Editing a minibinder against a Flavobacteriales GNAT acetyltransferase

The target is an acetyltransferase (GNAT) domain-containing protein from Flavobacteriales, and the sequence used may be one domain of it. The binding site lies mostly on β-strands, where hydrophobic side chains sit among charged and polar ones.

Target sequence: MNYSKLPPEDMIFEKAVAADCESLSELAIRSKRHWGYSKEAMELWNINLTMTEEFLNTHTVIKATLEDDIVGFFALEEIQPTTRIAQYWVDTPFMRKGYGSAMFKYLKDFLKSNHVEKATIVLDPNGLAFFENKGAKVLNKIEHKVKNKFLLIVEIPIA

Starting binder, 85 residues: MTEEEREKVKERVRKSLEKLKEEQSEEVLKEIDEEVKELVDNPAVQEDEEIKNILKQVLAVLKKNISASKKVVTVIAILEFILKL

Folding the sequences together gives this model.
Amino acid sequence: MNYSKLPPEDMIFEKAVAADCESLSELAIRSKRHWGYSKEAMELWNINLTMTEEFLNTHTVIKATLEDDIVGFFALEEIQPTTRIAQYWVDTPFMRKGYGSAMFKYLKDFLKSNHVEKATIVLDPNGLAFFENKGAKVLNKIEHKVKNKFLLIVEIPIA
Amino acid sequence: MTEEEREKVKERVRKSLEKLKEEQSEEVLKEIDEEVKELVDNPAVQEDEEIKNILKQVLAVLKKNISASKKVVTVIAILEFILKL
């Protein structure tokens, strides 16, 4: 009997709950090695990706799932008037297979329904191409004292 | 910088951030410029090259010849980043 992985359009989106915190933390750590922050960048910037119940209480956190698998998630700090995307992650098995783009479509539709005009995100340069393909523009850098190490402040059009 | 000192610096950053989110004006940007200058001169911050460097970048943004709305968005992003360190 053959099973095939469900397509991106079959993802279900729902609010994360406290029981998800460990899984989401592990997902972000796995994903940053391949998607966003390199191991070097994490050490350089001392970034902590641990998901806690307090974080869930102060952010809108939406997980994307297929059956029992968490495909990815995003976290929004503010909804209006400009939304900050605090986290945006796709798990490694789902990278470069259209799941990230489908998750972004949901996010964009969610923000539009809340009358958001713009979103912002702070990215490692390795993540820039994905968001530029969605119309994002770089506003500025956050530079490290180590030469040529920086993060990007990126603005994304919604409406 | 000690954990206690770091939390005190972060509290000052948080207050500036909240004020800018509440009122996105040139006057608040000027107040943030003054507050960040005082923070950069704080002895605990002077001993922390990472925090000092990022705070100086807030000052650099405020000096740019760009619109106030772009300054607001950029400064908010940097201050929020500091709070996550």

The binder meets the site mainly through helices 4 and 5. On helix 5, Val73, Ala77, Ile78 and Phe81 cover a patch that includes target Leu139, Ile142, Leu151 and Ile153. On helix 4, Glu50 hydrogen-bonds to target His144, and Asn53 and Gln57 to the backbone of target Glu143.

All structures and outcomes here are computed predictions, not measurements. Each candidate is made from, and compared with, the best design so far, called the baseline.

1. Carrying Q57M, the binder is predicted to bind less well than the baseline. Gln57, on helix 4, lies against target Glu143 and hydrogen-bonds to its backbone. Methionine touches target Ile142 and Glu143 but has no amide to make that bond, and the hydrogen bonds from binder Asn53 and Lys64 also disappear. Added hydrophobic contact apparently does not repay the polar losses.

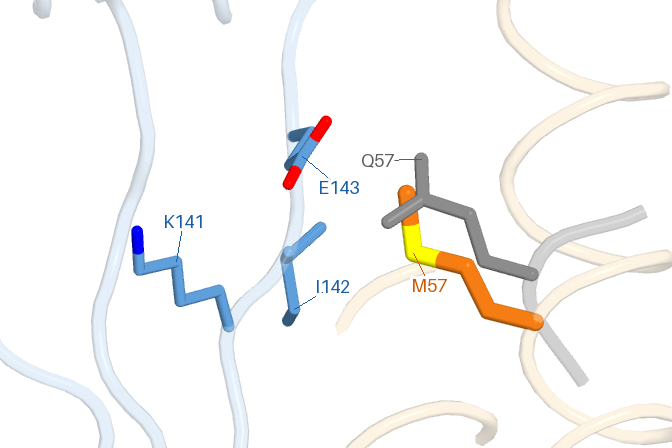
Q57M beside target Lys141, Ile142 and Glu143, with the old side chain gray, the new one orange and target residues blue. Only one of the repeated predictions is pictured each time, with dashes for its possible hydrogen bonds; only those that persist from model to model count as bonds in the text.

2. Predicted affinity after K21N+Q57V stands far below that of the baseline. The edits remove the helix 1 lysine that pairs with target Glu77 and the glutamine that bonds to the backbone of target Glu143. No reliable binding arrangement emerges, so the new contacts are unknown, and neither edit can be blamed alone.

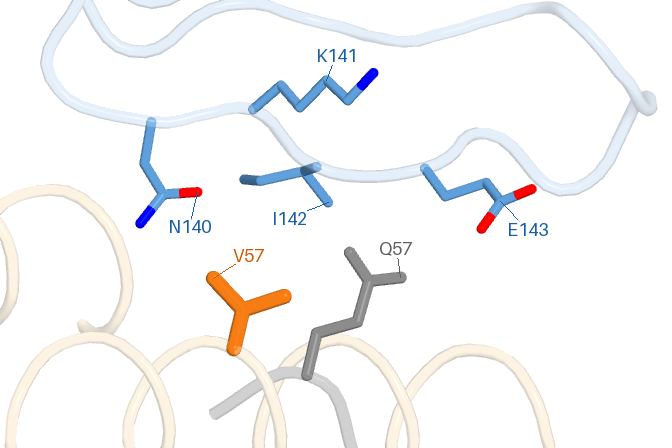
Q57V with target Asn140, Lys141, Ile142 and Glu143.

3. The modelled complex with the binder bearing E49D is likely no different in strength from the baseline. Glu49, on helix 4, only grazes target Lys145, whereas aspartate settles against it and forms a salt bridge. Ion pairs compete with water, which may be why this one adds so little. The edit is not kept.

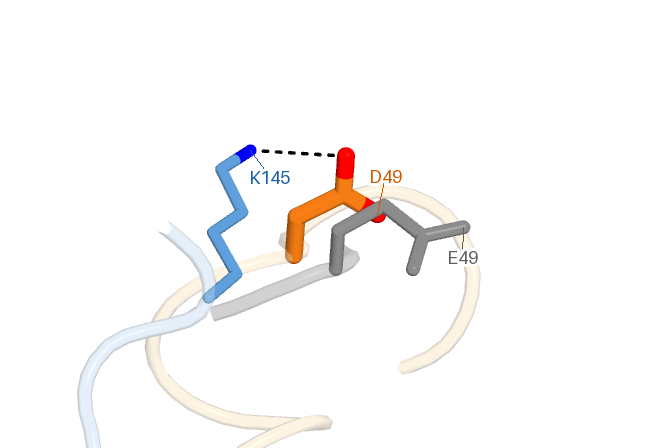
E49D with target Lys145.

4. Once Q57L is introduced, the predicted interaction weakens. Leucine rests on target Ile142 but cannot bond to the backbone of target Glu143, and binder Lys21, Asn53 and Lys64 lose polar contacts too. As with methionine, the result suggests that position 57 needs its hydrogen-bonding amide.

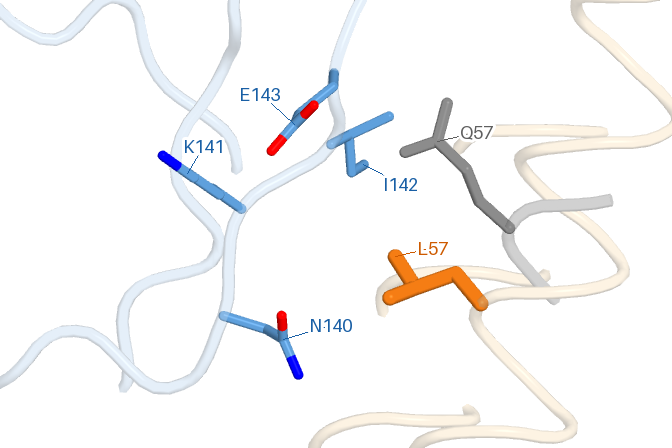
Q57L with target Asn140, Lys141, Ile142 and Glu143.

5. For E80D, the affinity prediction is an improvement over the baseline. Glu80, on helix 5, forms a salt bridge with target Arg84 but also sits near the negative charge of target Glu77. Aspartate, one methylene shorter, keeps the bridge without that close approach, which plausibly eases repulsion. Elsewhere, binder Val73, Thr74 and Lys84 gain contacts, while Asn53 loses its hydrogen bond and Ile78 leaves target Ile153. This candidate becomes the baseline.

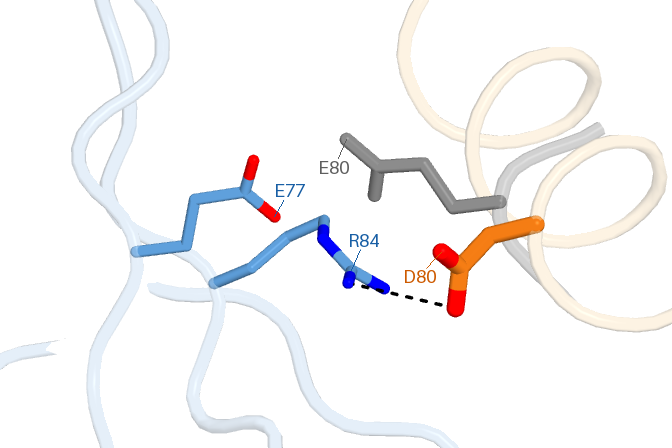
E80D with target Glu77 and Arg84.

6. Carrying I54K, the binder is impaired in predicted binding. Ile54, on helix 4, has no consistent partner on the target. Lysine reaches target Ile142 and bonds to the backbone of target Glu143, while binder Lys84 parts from target Asn48. These contacts do not readily explain the decline, though drawing a charge out of water without a counter-charge may be costly.

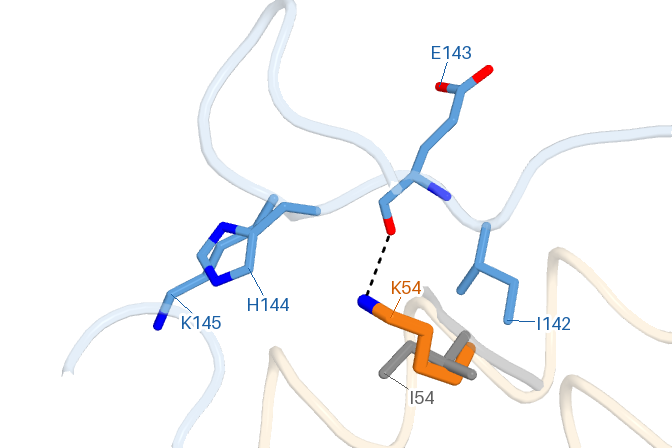
I54K with target Ile142, Glu143, His144 and Lys145.

7. The complex formed with F81Y+I82V is predicted to be tighter than the baseline. Both positions are on helix 5. The ring at 81 stays against target Ile142 and Leu151, but as tyrosine it trades target Trp45 for His144, a polar neighbor that may suit its hydroxyl. Binder residue 82 makes no lasting target contact in either form. Tyrosine is the likelier contributor, but the edits are not tested apart, and both are carried forward.

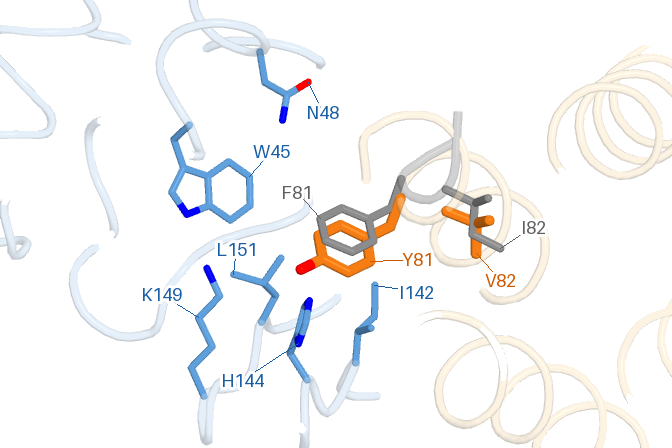
F81Y+I82V with target Trp45, Ile142, His144 and Leu151.

8. Computed affinity after N53K falls far below that of the baseline. Asn53, on helix 4, now only brushes target Lys145, while lysine forms a salt bridge with target Glu143. However, binder Tyr81 loses touch with target His144, and binder Lys70 with target Leu139. The new ion pair may come at the expense of the wider fit.

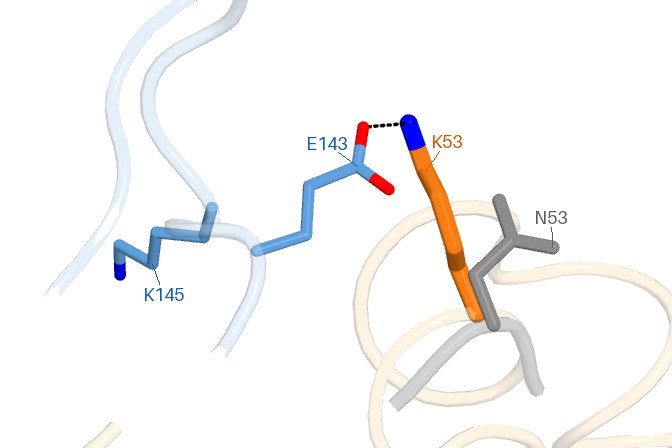
N53K with target Glu143 and Lys145.

9. Once K21Y+V73R is introduced, the modelled interaction weakens. Tyrosine keeps the contact that binder Lys21 makes with target Ile79 but gives up its salt bridge to target Glu77. On helix 5, Val73 lies against target Thr120. Arginine instead reaches target Thr82 and pairs with target Glu155, close to the positive charge of target Lys118. Either the lost bridge or the new repulsion could be responsible.

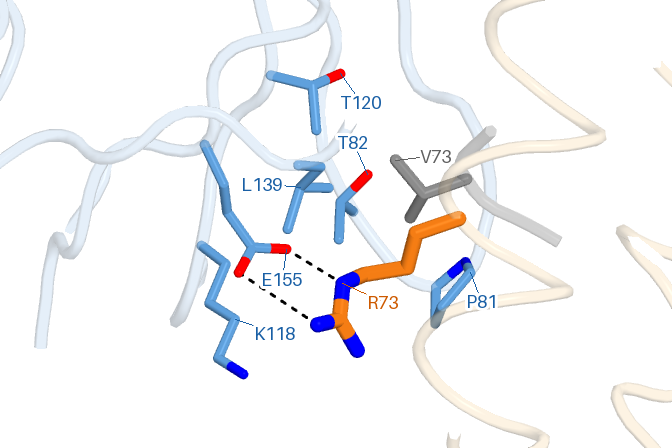
V73R with target Thr82, Lys118, Thr120 and Glu155.

10. For I54K, now on the baseline containing Tyr81, the affinity prediction is a steep decline. Where isoleucine only skims the target, lysine again contacts target Ile142 and bonds to the backbone of target Glu143. This time binder Gln57 switches from that backbone to that of target Lys141, and binder Lys64 loses its bond to target Asn140. Displacing established bonds may explain the larger penalty.

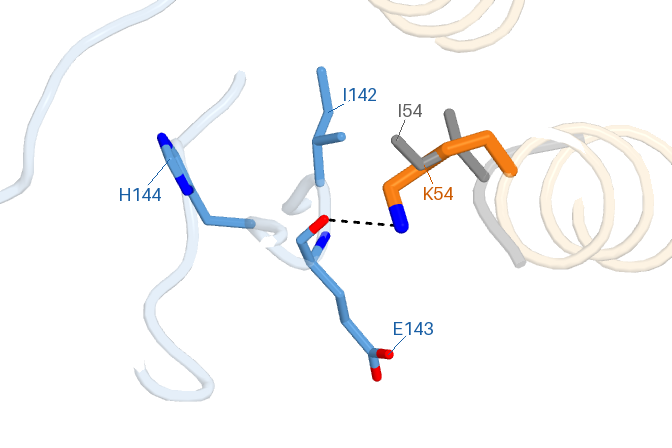
I54K with target Ile142, Glu143 and His144.

11. Carrying S69E, the binder is predicted to bind better than the baseline. Ser69, early in helix 5, has no regular target contact. The longer, negative glutamate forms a salt bridge with target Lys118. That attraction seems to outweigh both the nearby charge of target Glu155 and the lost contact between binder Lys70 and target Leu139. The edit joins the baseline.

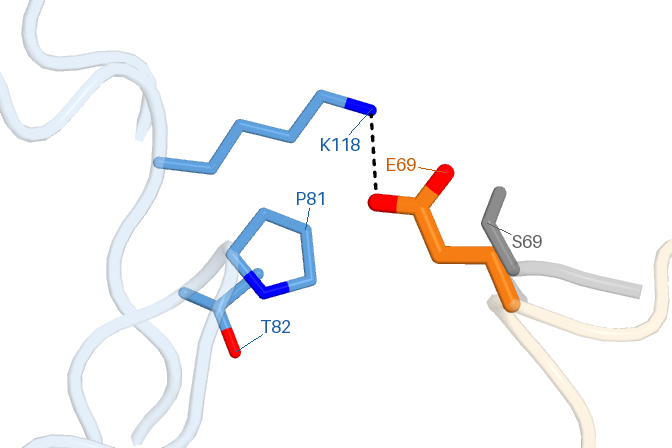
S69E with target Pro81, Thr82 and Lys118.

12. Expected affinity after I54K+K84L stands far below that of the baseline. Binder Lys54 again takes the backbone of target Glu143 from binder Gln57, and binder Glu50 loses its hold on target His144. At the end of helix 5, Leu84 still touches target Asn48 and removes a like charge near target Arg84, but the hydrogen bond to Asn48 is gone. Since I54K is unfavorable alone, the effect of K84L remains unclear.

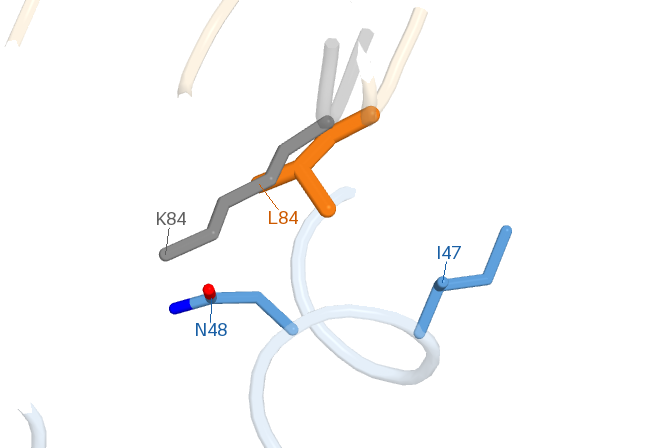
K84L with target Ile47 and Asn48.

13. The complex formed with E7R+I54K is predicted to be much looser than the baseline. Position 7, on helix 1, does not engage the target with either side chain. Binder Lys54 repeats its pattern, with Gln57 diverted to target Lys141 and Glu50 separated from target His144. The lysine is the probable cause, although a contribution from E7R cannot be excluded.

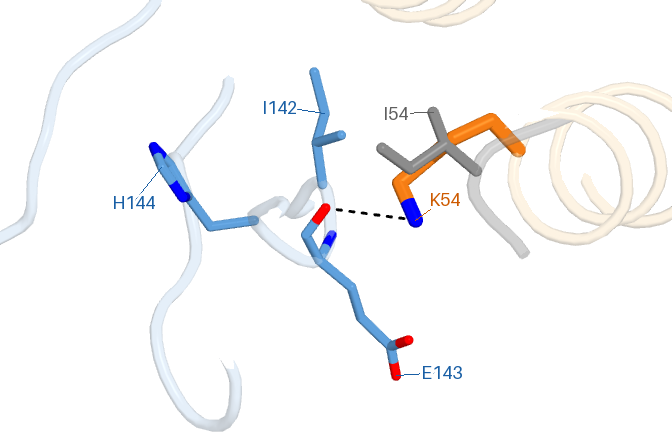
I54K beside target Ile142, Glu143 and His144.

14. Once T74Q is introduced, the predicted interaction strengthens. Thr74, on helix 5, sits against target Asn140 and Ile153. Glutamine preserves both contacts and adds a hydrogen bond to Asn140, probably because its amide reaches farther than the threonine hydroxyl. Binder Lys70 also returns to target Leu139, though near the like charges of target Lys118 and Lys137. The edit is carried forward.

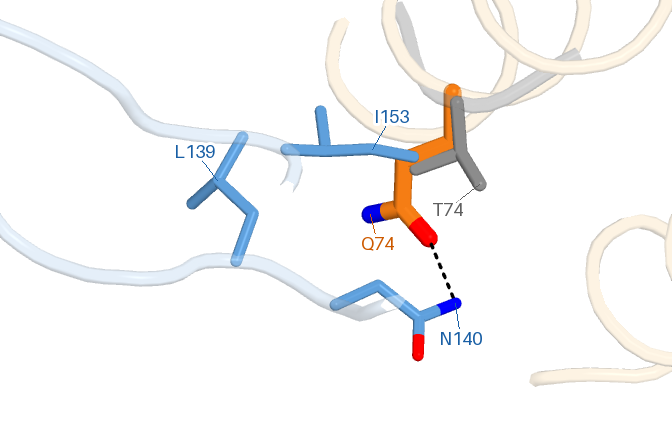
T74Q with target Leu139, Asn140 and Ile153.

15. For A77L+I78V, the affinity prediction is a large drop from the baseline. In the middle of helix 5, Ala77 rests on target Ile153, and leucine extends to target Arg84 and Val122 as well. Valine at 78 keeps the contact with target Ile142. Binder Glu69 loses its salt bridge, and binder Lys21 and Gln24 lose contacts. The bulkier leucine may wedge the surfaces apart, but it is not tested alone.

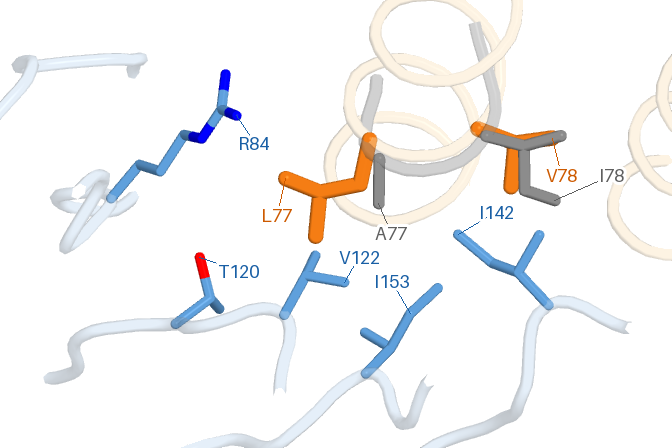
A77L+I78V with target Arg84, Val122, Ile142 and Ile153.

16. Carrying I78Y, the binder is strongly impaired in predicted binding. Binder Ile78 lies against target Ile142. Tyrosine spreads onto target Lys141 and Ile153 too, and hydrogen-bonds to target Asn140 and the Lys141 backbone. Yet the binder shifts on the site, and its Glu50 no longer nestles against target His144. The ring is probably too large for the existing fit.

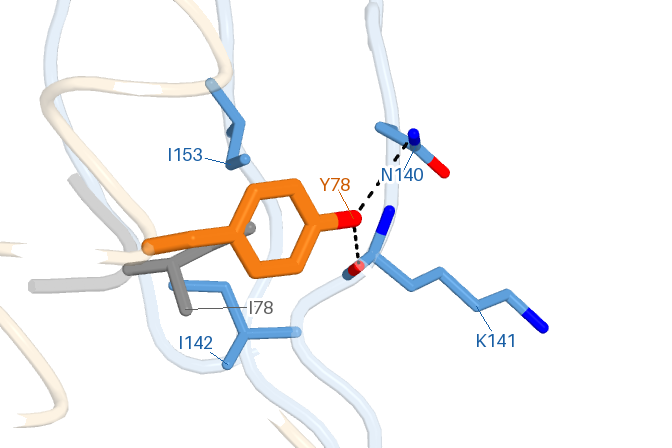
I78Y with target Asn140, Lys141, Ile142 and Ile153.

17. Predicted affinity after A77E lies far below that of the baseline. Glutamate keeps alanine's contact with target Ile153, pairs with target Arg84 and hydrogen-bonds to target Thr120, but with the binder docked differently. Together with the leucine candidate, this suggests that the original arrangement leaves room only for a small side chain at binder position 77.

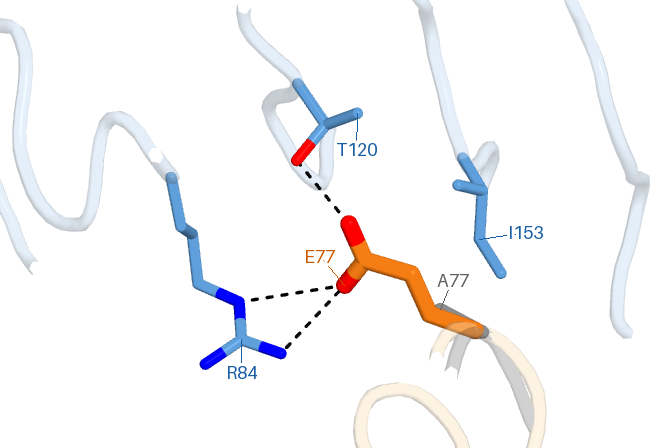
A77E with target Arg84, Thr120 and Ile153, the old binder laid onto the new pose.

The best design overall is candidate 14, which carries S69E+T74Q+E80D+F81Y+I82V. It is predicted to bind far better than the starting binder, and its interface is modelled with confidence.

Final binder: MTEEEREKVKERVRKSLEKLKEEQSEEVLKEIDEEVKELVDNPAVQEDEEIKNILKQVLAVLKKNISAEKKVVQVIAILDYVLKL

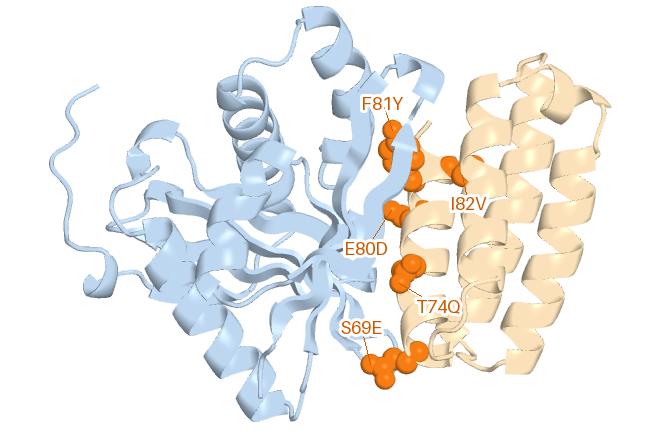
The whole final complex, with the target pale blue, the binder pale orange and side chains that differ from the start as orange spheres.

The predictions favor a binder whose helix 5 lays a compact hydrophobic face on the target's strands: a small Ala77 on target Ile153, an aliphatic Ile78 on target Ile142, and an aromatic ring at 81 on target Ile142 and Leu151. Tyrosine there, introduced together with Val82, also hydrogen-bonds to target His144 in the final model.

Around that core, they favor polar side chains of matching length and charge: glutamate at 69 for target Lys118, glutamine at 74 for target Asn140, and the short aspartate at 80 for target Arg84. The best design also keeps binder Lys21 paired with target Glu77, binder Glu50 bonded to target His144, and binder Gln57 bonded to the backbone of target Glu143.

They disfavor hydrophobic replacements at binder position 57, lysine at 53 or 54, and the larger side chains tried at 77 and 78. Most of these make new contacts of their own, so an added contact should always be weighed against what it disturbs across the rest of the interface.